# Designing a nanobody against an Ilumatobacter CAP domain-containing protein

Target, a CAP domain-containing protein from Ilumatobacter: MVLSLVNAERAARGIAPVSLQGQLTQAAQAHAADQFNRDCLTQLSHTGTDGSNPGVRIARTGFSIRAWAENIACGQRSPAQVMTAWMNSSGHRRNILNASLTHIGISVSPDSDGRLYWVQVFATPR

Starting nanobody (both chains are numbered sequentially): QVQLQESGGGLVQPGGSLRLSCAASGTNVGDSLMGWYRQAPGKERELVASIDSGGFIRYAESVEGRFTISRDNVKNTLYLQMNSLKPEDTAMYYCRDFFGQSWGQGTQVTVSS

Here is the predicted structure of the unmutated complex.
């Protein structure tokens, strides 16, 4: 499970765990689905097909935002693989280890060929 | 290794119903991303429905409202309930374990008067 892997990395560094949150999961689900059939190298994007950024997508769910972050990935085949990839990237790792973020939403969505699009959305409520 | 066996296909009249089953071993259907694909003759394989470990379900627009994906974690079995079947639903239907990267052998659904 991605949640348990995130909290294991945070715990190893003395950082409080994040809590799974339904509205953030809704935002993650929408963006993961929105990546459908996008090329991993040239089209994978934090920008939705409607031009939205992660903050806009979170706000649409009714979640009152103080802070947010988003990690995305394409092609990893399991929770362990995607977590390894994110932790091996300084930008993605910084989001996972950000002590100021308190809640997370997570989604994975397949395309027509079975390739997986991963989204994790972090936020702190107001 | 993951093994998936589909069953429940057959010949049915338009408007009819079928329930497909996918018995799994070497994987837990409740811990993976699972799905149904279909392939009609001369067409590309298409995603019909998926269900993730948290129970989040997606359907192709062409089947939404008519098909229901579900699972039984005790029997380790994935289901596809297909109602209001149309000739356009005629295809070989395949079960997929995304994390295990496995396919079943398929079960034929034929909708014809």
């Amino acid at each position: 499970m991605v949640l348990s892997l995130v909290n294991a990395e945070r715990a190893a560094r003395g950082i409080a765990p994040v809590s799974l949150q339904g509205q953030l999961t809704q935002a993650a689900q929408a963006h993961a689905a929105d990546q459908f059939n996008r090329d991993c190298l040239t089209q994978l994007s934090h920008t939705g097909t409607d031009g939205s950024n992660p903050g806009v997508r979170i706000a649409r769910t009714g979640f009152s935002i103080r802070a947010w972050a988003e990690n995305i990935a394409c092609g990893q085949r399991s929770p362990a693989q995607v977590m390894t990839a994110w932790m091996n990237s300084s930008g993605h790792r910084r989001n996972i280890l950000n002590a100021s973020l308190t809640h997370i939403g997570i989604s994975v969505s397949p395309d027509s060929d079975g390739r997986l699009y991963w989204v994790q959305v972090f936020a702190t409520p107001r | 290794q993951v093994q998936l066996q589909e069953s429940g296909g057959g010949l049915v009249q338009p408007g009819g119903s079928l329930r497909l089953s996918c018995a799994a071993s070497g994987t837990n259907v409740g811990d993976s991303l699972m799905g149904w694909y279909r392939q009609a003759p001369g067409k590309e394989r298409e995603l019909v429905a998926s269900i993730d470990s948290g129970g989040f379900i997606r359907y192709a627009e062409s089947v939404e409202g008519r098909f229901t994906i579900s699972r039984d974690n005790v029997k380790n079995t994935l289901y596809l309930q297909m109602n209001s079947l149309k000739p356009e639903d005629t295809a070989m239907y395949y079960c997929r374990d995304f994390f295990g990267q496995s396919w079943g052998q398929g079960t034929q659904v034929t909708v014809s008067s």

Nothing was tested at the bench: all structures and effects on binding are model predictions.

## Trial 1: F98Q/Q101D

Q: What does F98Q/Q101D, in the binder's CDR3, do to the starting design?

A: The modelled interface deteriorates sharply. Phe98 originally lies against target Pro110, Gly114 and Leu116, while Gln101 hydrogen-bonds to target Arg77. The variant docks differently: Gln98 bonds to the backbone of target Cys74, and Asp101 has no lasting partner. A polar amide probably suits the nonpolar patch poorly, though either mutation could be responsible.

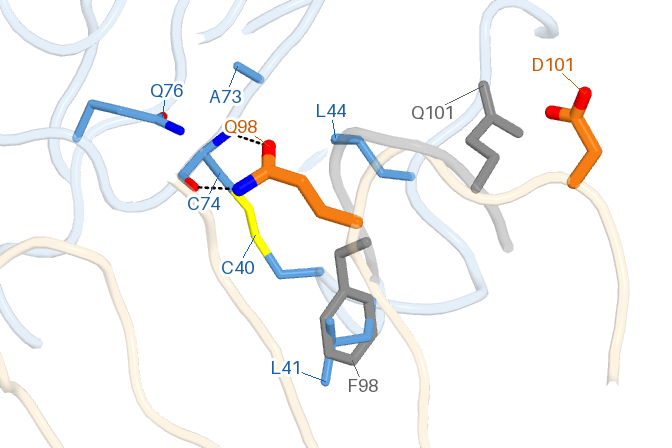
F98Q/Q101D near target Cys40, Leu41, Cys74 and Gln76, with old side chains in gray, new ones in orange and target residues in blue. These views use one predicted model apiece and draw its polar contacts as dashes; a bond that most other predictions lack is treated as absent in the text.

## Trial 2: F98I/F99W

Q: How does F98I/F99W fare, with both CDR3 positions staying hydrophobic?

A: There is a large deterioration, and the model cannot place the binder reliably. The mutations alter both the Phe98 patch and the fit of Phe99 against target Pro79, Leu116 and Trp118. Shape may matter here as well as hydrophobicity.

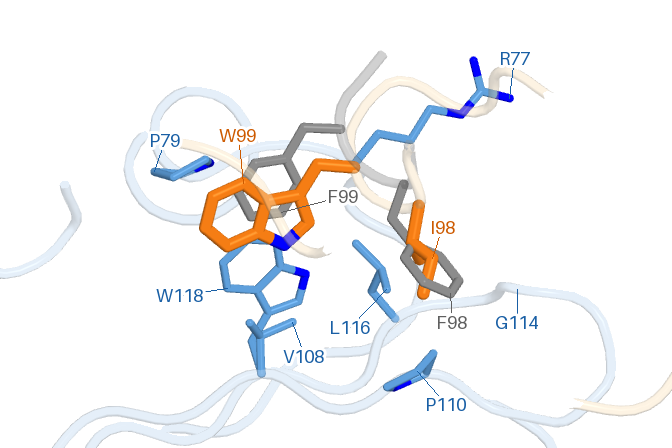
F98I/F99W shown with target Pro79, Pro110, Leu116 and Trp118.

## Trial 3: S50H/F98N

Q: What follows from S50H/F98N, spanning CDR2 and CDR3?

A: Again the modelled interface deteriorates greatly, leaving no dependable docking. Ser50 only grazes target Pro110, and histidine adds bulk there. Asn98, like glutamine earlier, is a polar substitute for a ring on a nonpolar surface.

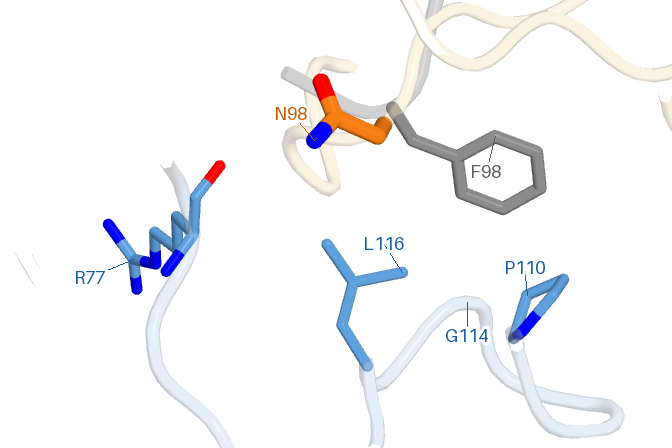
F98N shown with target Arg77, Pro110, Gly114 and Leu116.

## Trial 4: R58Y/F99V

Q: Where does R58Y/F99V, in CDR2 and CDR3, leave the design?

A: The modelled interface deteriorates. Arg58's hydrogen bond to target Ser109 and Phe99's hydrophobic contacts give way to another binding mode, with Tyr58 against target Arg13 and Val99 against target Leu5. The starting design remains the best so far.

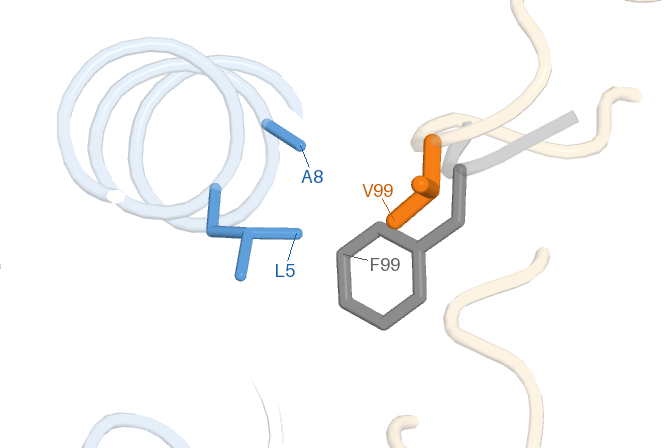
F99V near target Leu5 and Ala8.

## Trial 5: L33M/S50W

Q: What comes of L33M in CDR1 together with S50W in CDR2?

A: The pair makes the modelled interface deteriorate. Leu33 touches target Val108 and Pro110; flexible Met33 also reaches Ser109 and Leu116, and Trp50 rests on Pro110. However, binder Arg58 loses its bond to Ser109. The added bulk may disturb the fit despite covering more of the target.

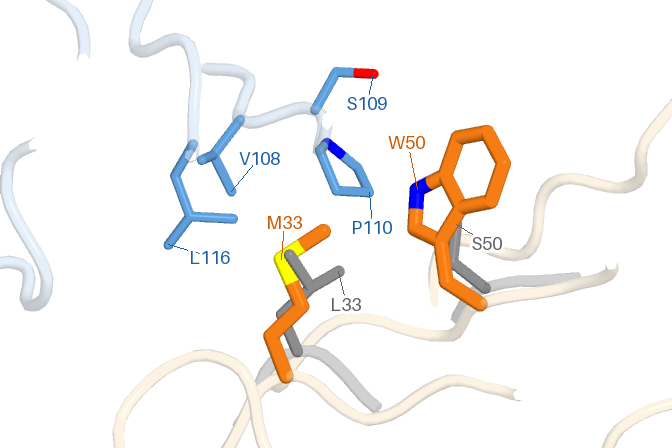
L33M/S50W beside target Val108, Ser109, Pro110 and Leu116.

## Trial 6: N28T/D52N

Q: What is the effect of N28T in CDR1 with D52N in CDR2?

A: The modelled interface improves greatly, making this the best design so far. Asp52 has no stable partner, but Asn52 hydrogen-bonds to Ser107 and the Val108 backbone on a target strand. Unlike a charged carboxylate, its amide can donate hydrogen bonds, which plausibly explains the gain. Position 28 makes no lasting contact either way, although its contribution is not isolated.

The binder also shifts. Its Arg58 trades target Ser109 for the Pro110 backbone and contact with Asp111, its Phe99 reaches target Val108, and its Tyr37 loses a bond to the Asp111 backbone.

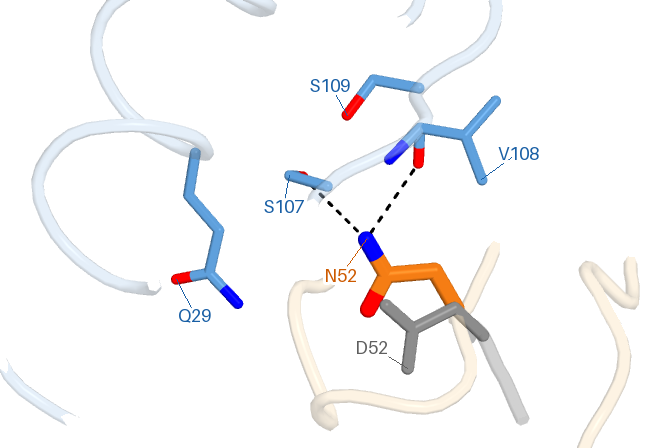
D52N beside target Gln29, Ser107, Val108 and Ser109.

## Trial 7: L33Q/F99S

Q: With N28T/D52N carried forward, how does L33Q/F99S perform?

A: A steep deterioration follows, and the model finds no trustworthy placement. Leu33 now covers target Pro110 and Leu116, and Phe99 covers Pro79, Val108, Leu116 and Trp118. Making both polar probably removes too much hydrophobic burial.

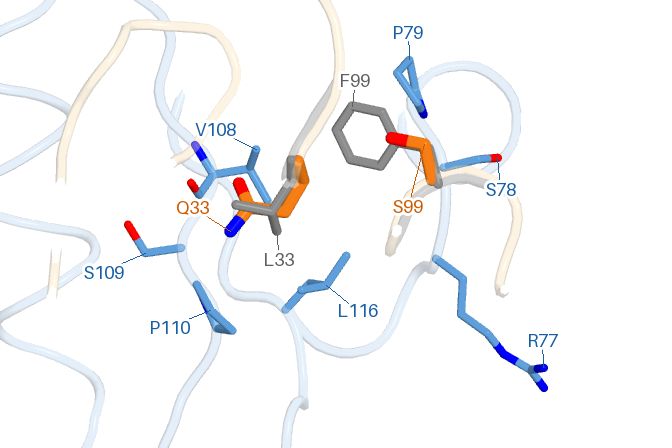
L33Q/F99S shown with target Pro79, Val108, Pro110 and Leu116.

## Trial 8: V29I/G100S

Q: Does V29I/G100S, in CDR1 and CDR3, change anything?

A: The modelled interface improves, and both mutations join the best design so far. Neither position touches the target consistently before or after, so contacts do not explain the result. An effect on loop shape is one possibility.

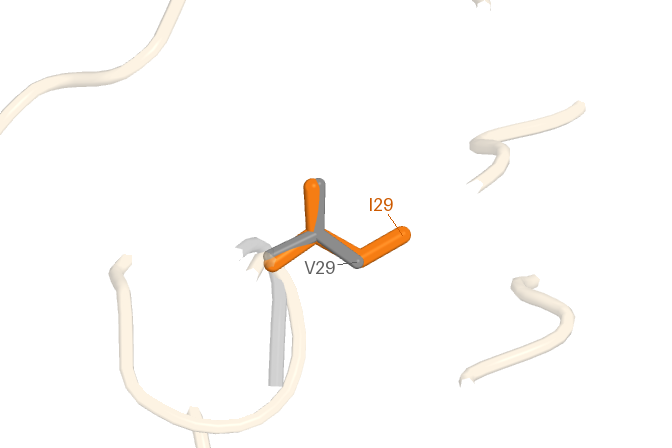
V29I, with no target residue close enough to draw.

## Trial 9: I57T/Q101E

Q: What happens when I57T in CDR2 and Q101E in CDR3 are added?

A: This pair improves the modelled interface and is kept in the best design so far. Gln101 touches and hydrogen-bonds to Arg77 in a target loop; Glu101, similar in length but negatively charged, forms a salt bridge with it. That is the likelier source of the gain, since position 57 has no persistent contact, but the mutations are not tested separately.

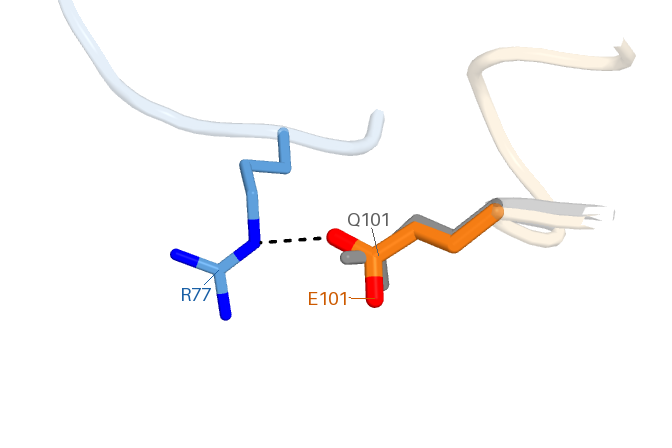
Q101E beside target Arg77.

## Trial 10: N52R/F98W

Q: How does the design respond to the larger side chains of N52R/F98W?

A: Its modelled interface deteriorates severely, with no reliable docking. Asn52 at this stage bonds to target Gln29 as well as Ser107 and the Val108 backbone. Arginine may be too long for that network, and tryptophan too broad for the Phe98 patch.

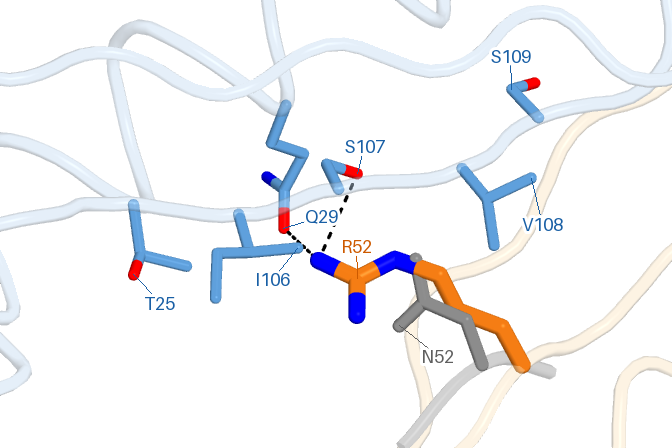
N52R shown with target Gln29, Ser107, Val108 and Ser109.

## Trial 11: F98L/E101M

Q: What does F98L/E101M do in CDR3?

A: It causes a large deterioration of the modelled interface. Leu98 keeps the ring's partners, target Pro110, Gly114 and Leu116, and adds a backbone hydrogen bond to Arg77. Met101 leans on Arg77 but cannot form a salt bridge. Binder Arg58 and Phe99 also pick up contact with target Ala33 and Leu116, respectively. The lost charge pair, a looser fit at position 98, or both may outweigh these additions.

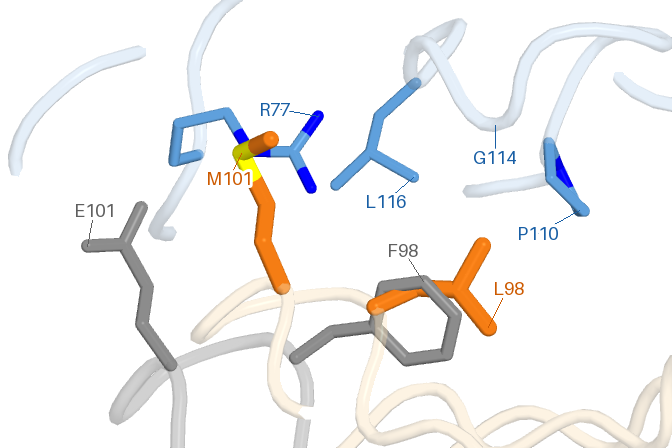
F98L/E101M beside target Arg77, Pro110, Gly114 and Leu116.

## Trial 12: L33G/S50T

Q: What is the result of L33G/S50T, in CDR1 and CDR2?

A: The modelled interface deteriorates substantially. Thr50 touches target Pro110 as Ser50 now does, but Gly33 has no side chain to cover Pro110 and Leu116. The binder shifts, bringing its Leu47 against target Phe36, and its Asn52 exchanges its usual bonds for ones to Ser109 and the Gln29 backbone. Leu33 may therefore help hold Asn52 in position.

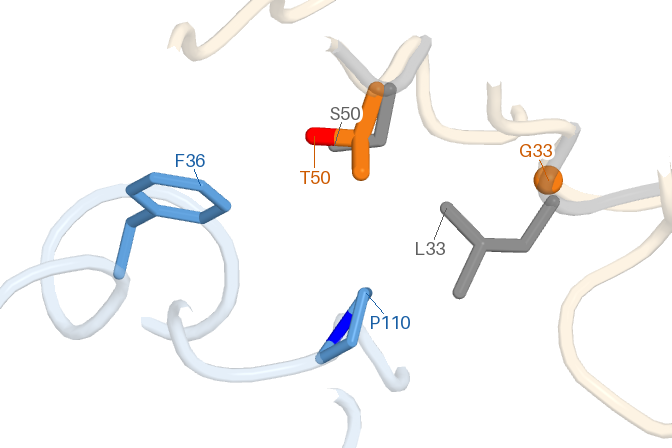
L33G/S50T near target Phe36 and Pro110.

## Trial 13: D31E/N52D

Q: What if D31E in CDR1 accompanies N52D, which restores the starting residue?

A: The deterioration is large. Asp52 merely brushes target Gln29, Ser107 and Val108, where Asn52 makes hydrogen bonds. Glu31 grazes target Met1, whereas Asp31 has no regular partner. Binder Phe56 loses target Gln26, and added contacts by binder Phe99 and Glu101 do not compensate. Together with trial 6, this supports a preference for the amide at position 52.

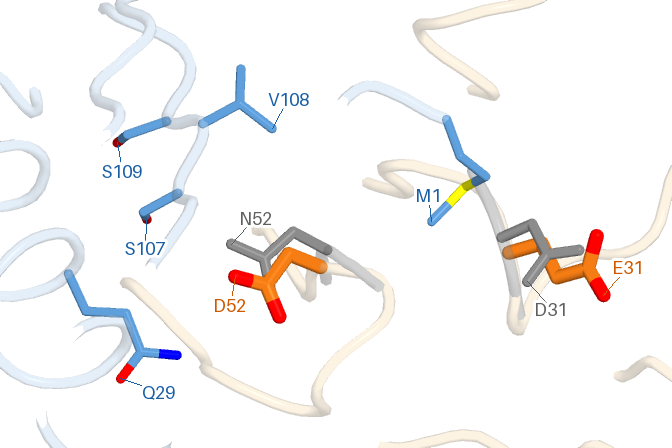
D31E/N52D near target Met1, Gln29, Ser107 and Val108.

## Trial 14: L33M/F99E

Q: How does L33M fare when paired with F99E?

A: The modelled interface deteriorates markedly. Met33 again spreads over target Val108, Ser109, Pro110 and Leu116, but Glu99 keeps none of the ring's contacts with Pro79, Val108 and Trp118. The binder shifts, and its Asn52 gives up its usual bonds for one to the target's Gln29 backbone. A carboxylate probably suits this hydrophobic patch poorly.

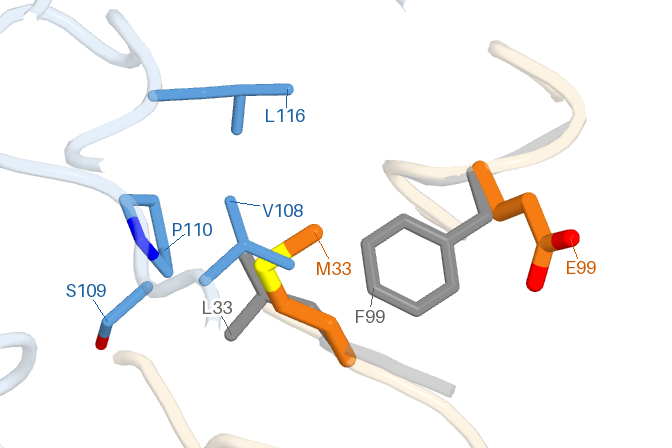
L33M/F99E near target Val108, Ser109, Pro110 and Leu116.

## Trial 15: D31T/F56I

Q: What do D31T in CDR1 and F56I in CDR2 bring about?

A: They produce a major deterioration in the modelled interface. Phe56 lies across Gln26 and Gln29 on a target helix; Ile56 reaches only Gln29, and binder Asn52 loses its bond to target Ser107. Position 31 has no lasting contact either way. The broad ring may both cover the helix and support the neighbouring hydrogen bonds.

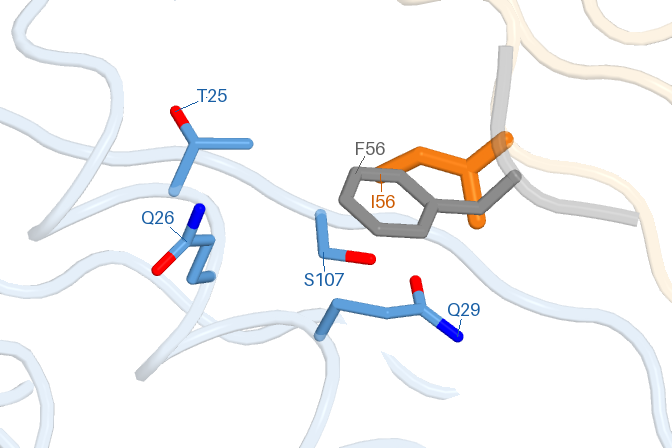
F56I beside target Thr25, Gln26, Gln29 and Ser107.

## Trial 16: R58G/F99I

Q: How does R58G/F99I compare with the best design so far?

A: The modelled interface is about as good, and the mutations are not kept. Arg58 lies against target Phe36 and bonds to the Pro110 backbone, whereas Gly58 only skims Phe36. Ile99 retains just a light touch on target Val108.

The binder shifts, its Leu47 and Ser50 meeting target Phe36 and its Leu33 trading Leu116 for Ser109, while its Asn52 loses the bonds to Gln29 and Ser107. The new packing may offset these losses, so Arg58 and Phe99 are not strictly required.

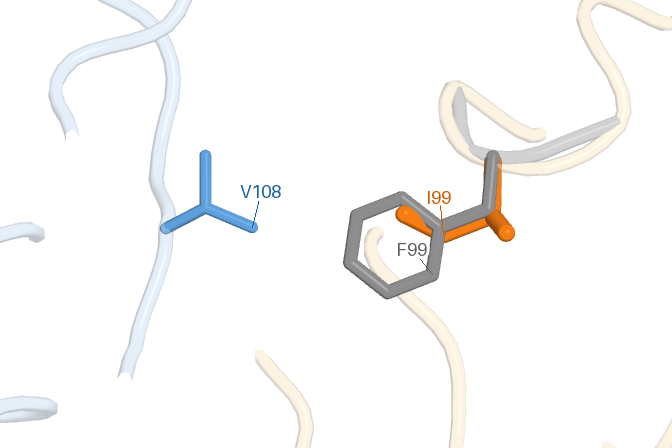
F99I near target Val108.

## Trial 17: N52I/F99E

Q: What does N52I/F99E do to CDR2 and CDR3?

A: The modelled interface deteriorates drastically, and the binder has no convincing placement. Isoleucine's side chain cannot make Asn52's hydrogen bonds, while glutamate replaces Phe99 with a charge. Both sites seem to receive unsuitable chemistry.

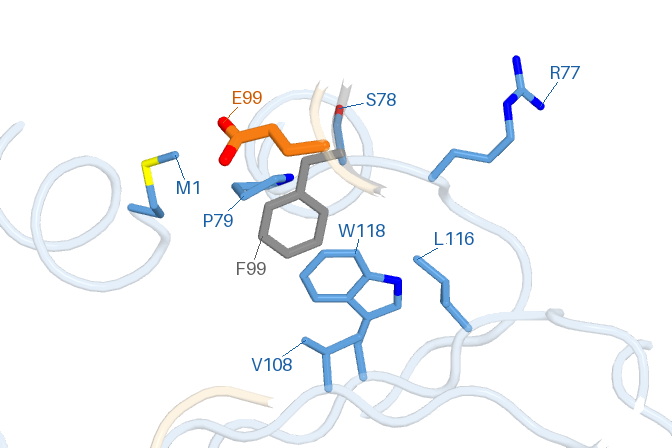
F99E shown with target Pro79, Val108, Leu116 and Trp118.

## What this target wants from a binder

The overall best design comes from trial 9 and carries N28T/V29I/D52N/I57T/G100S/Q101E. Its modelled interface is greatly improved over the start and is predicted with confidence.

Final sequence: QVQLQESGGGLVQPGGSLRLSCAASGTTIGDSLMGWYRQAPGKERELVASINSGGFTRYAESVEGRFTISRDNVKNTLYLQMNSLKPEDTAMYYCRDFFSESWGQGTQVTVSS

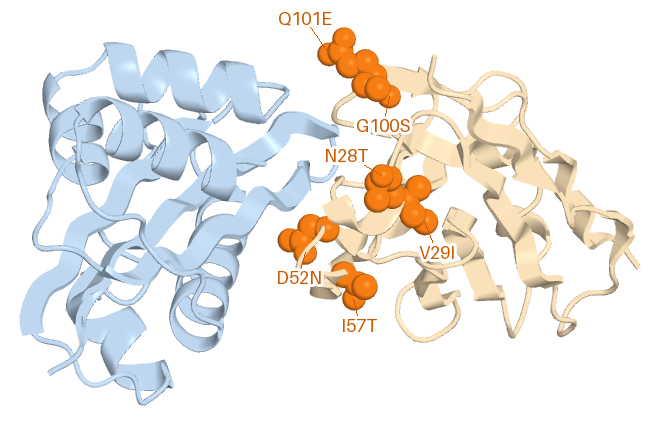
The final complex, with the target in pale blue, the binder in pale orange and side chains that differ from the start as orange spheres.

The predictions favor a hydrophobic centre around target Pro110, covered by binder Leu33, Leu47, a small Ser50 and Phe98. Leu33 and Phe98 also meet target Leu116, and every variant replacing either fares worse. Binder Phe99 extends this surface over target Pro79, Val108 and Trp118. Phe99 and binder Arg58, which meets target Phe36 and the Pro110 backbone, can be replaced together in one shifted arrangement, though without gain.

Around this centre, the predictions favor a neutral amide at binder position 52 for target Gln29, Ser107 and the Val108 backbone, an aromatic ring at 56 for target Gln26 and Gln29, and glutamate at 101 for target Arg77.

They disfavor polar or charged residues at binder positions 98 and 99, glycine or glutamine at 33, bulky rings at 50, and acidic, long basic or hydrophobic replacements for Asn52. Because every mutation is tested in a pair, these preferences for individual positions remain inferences.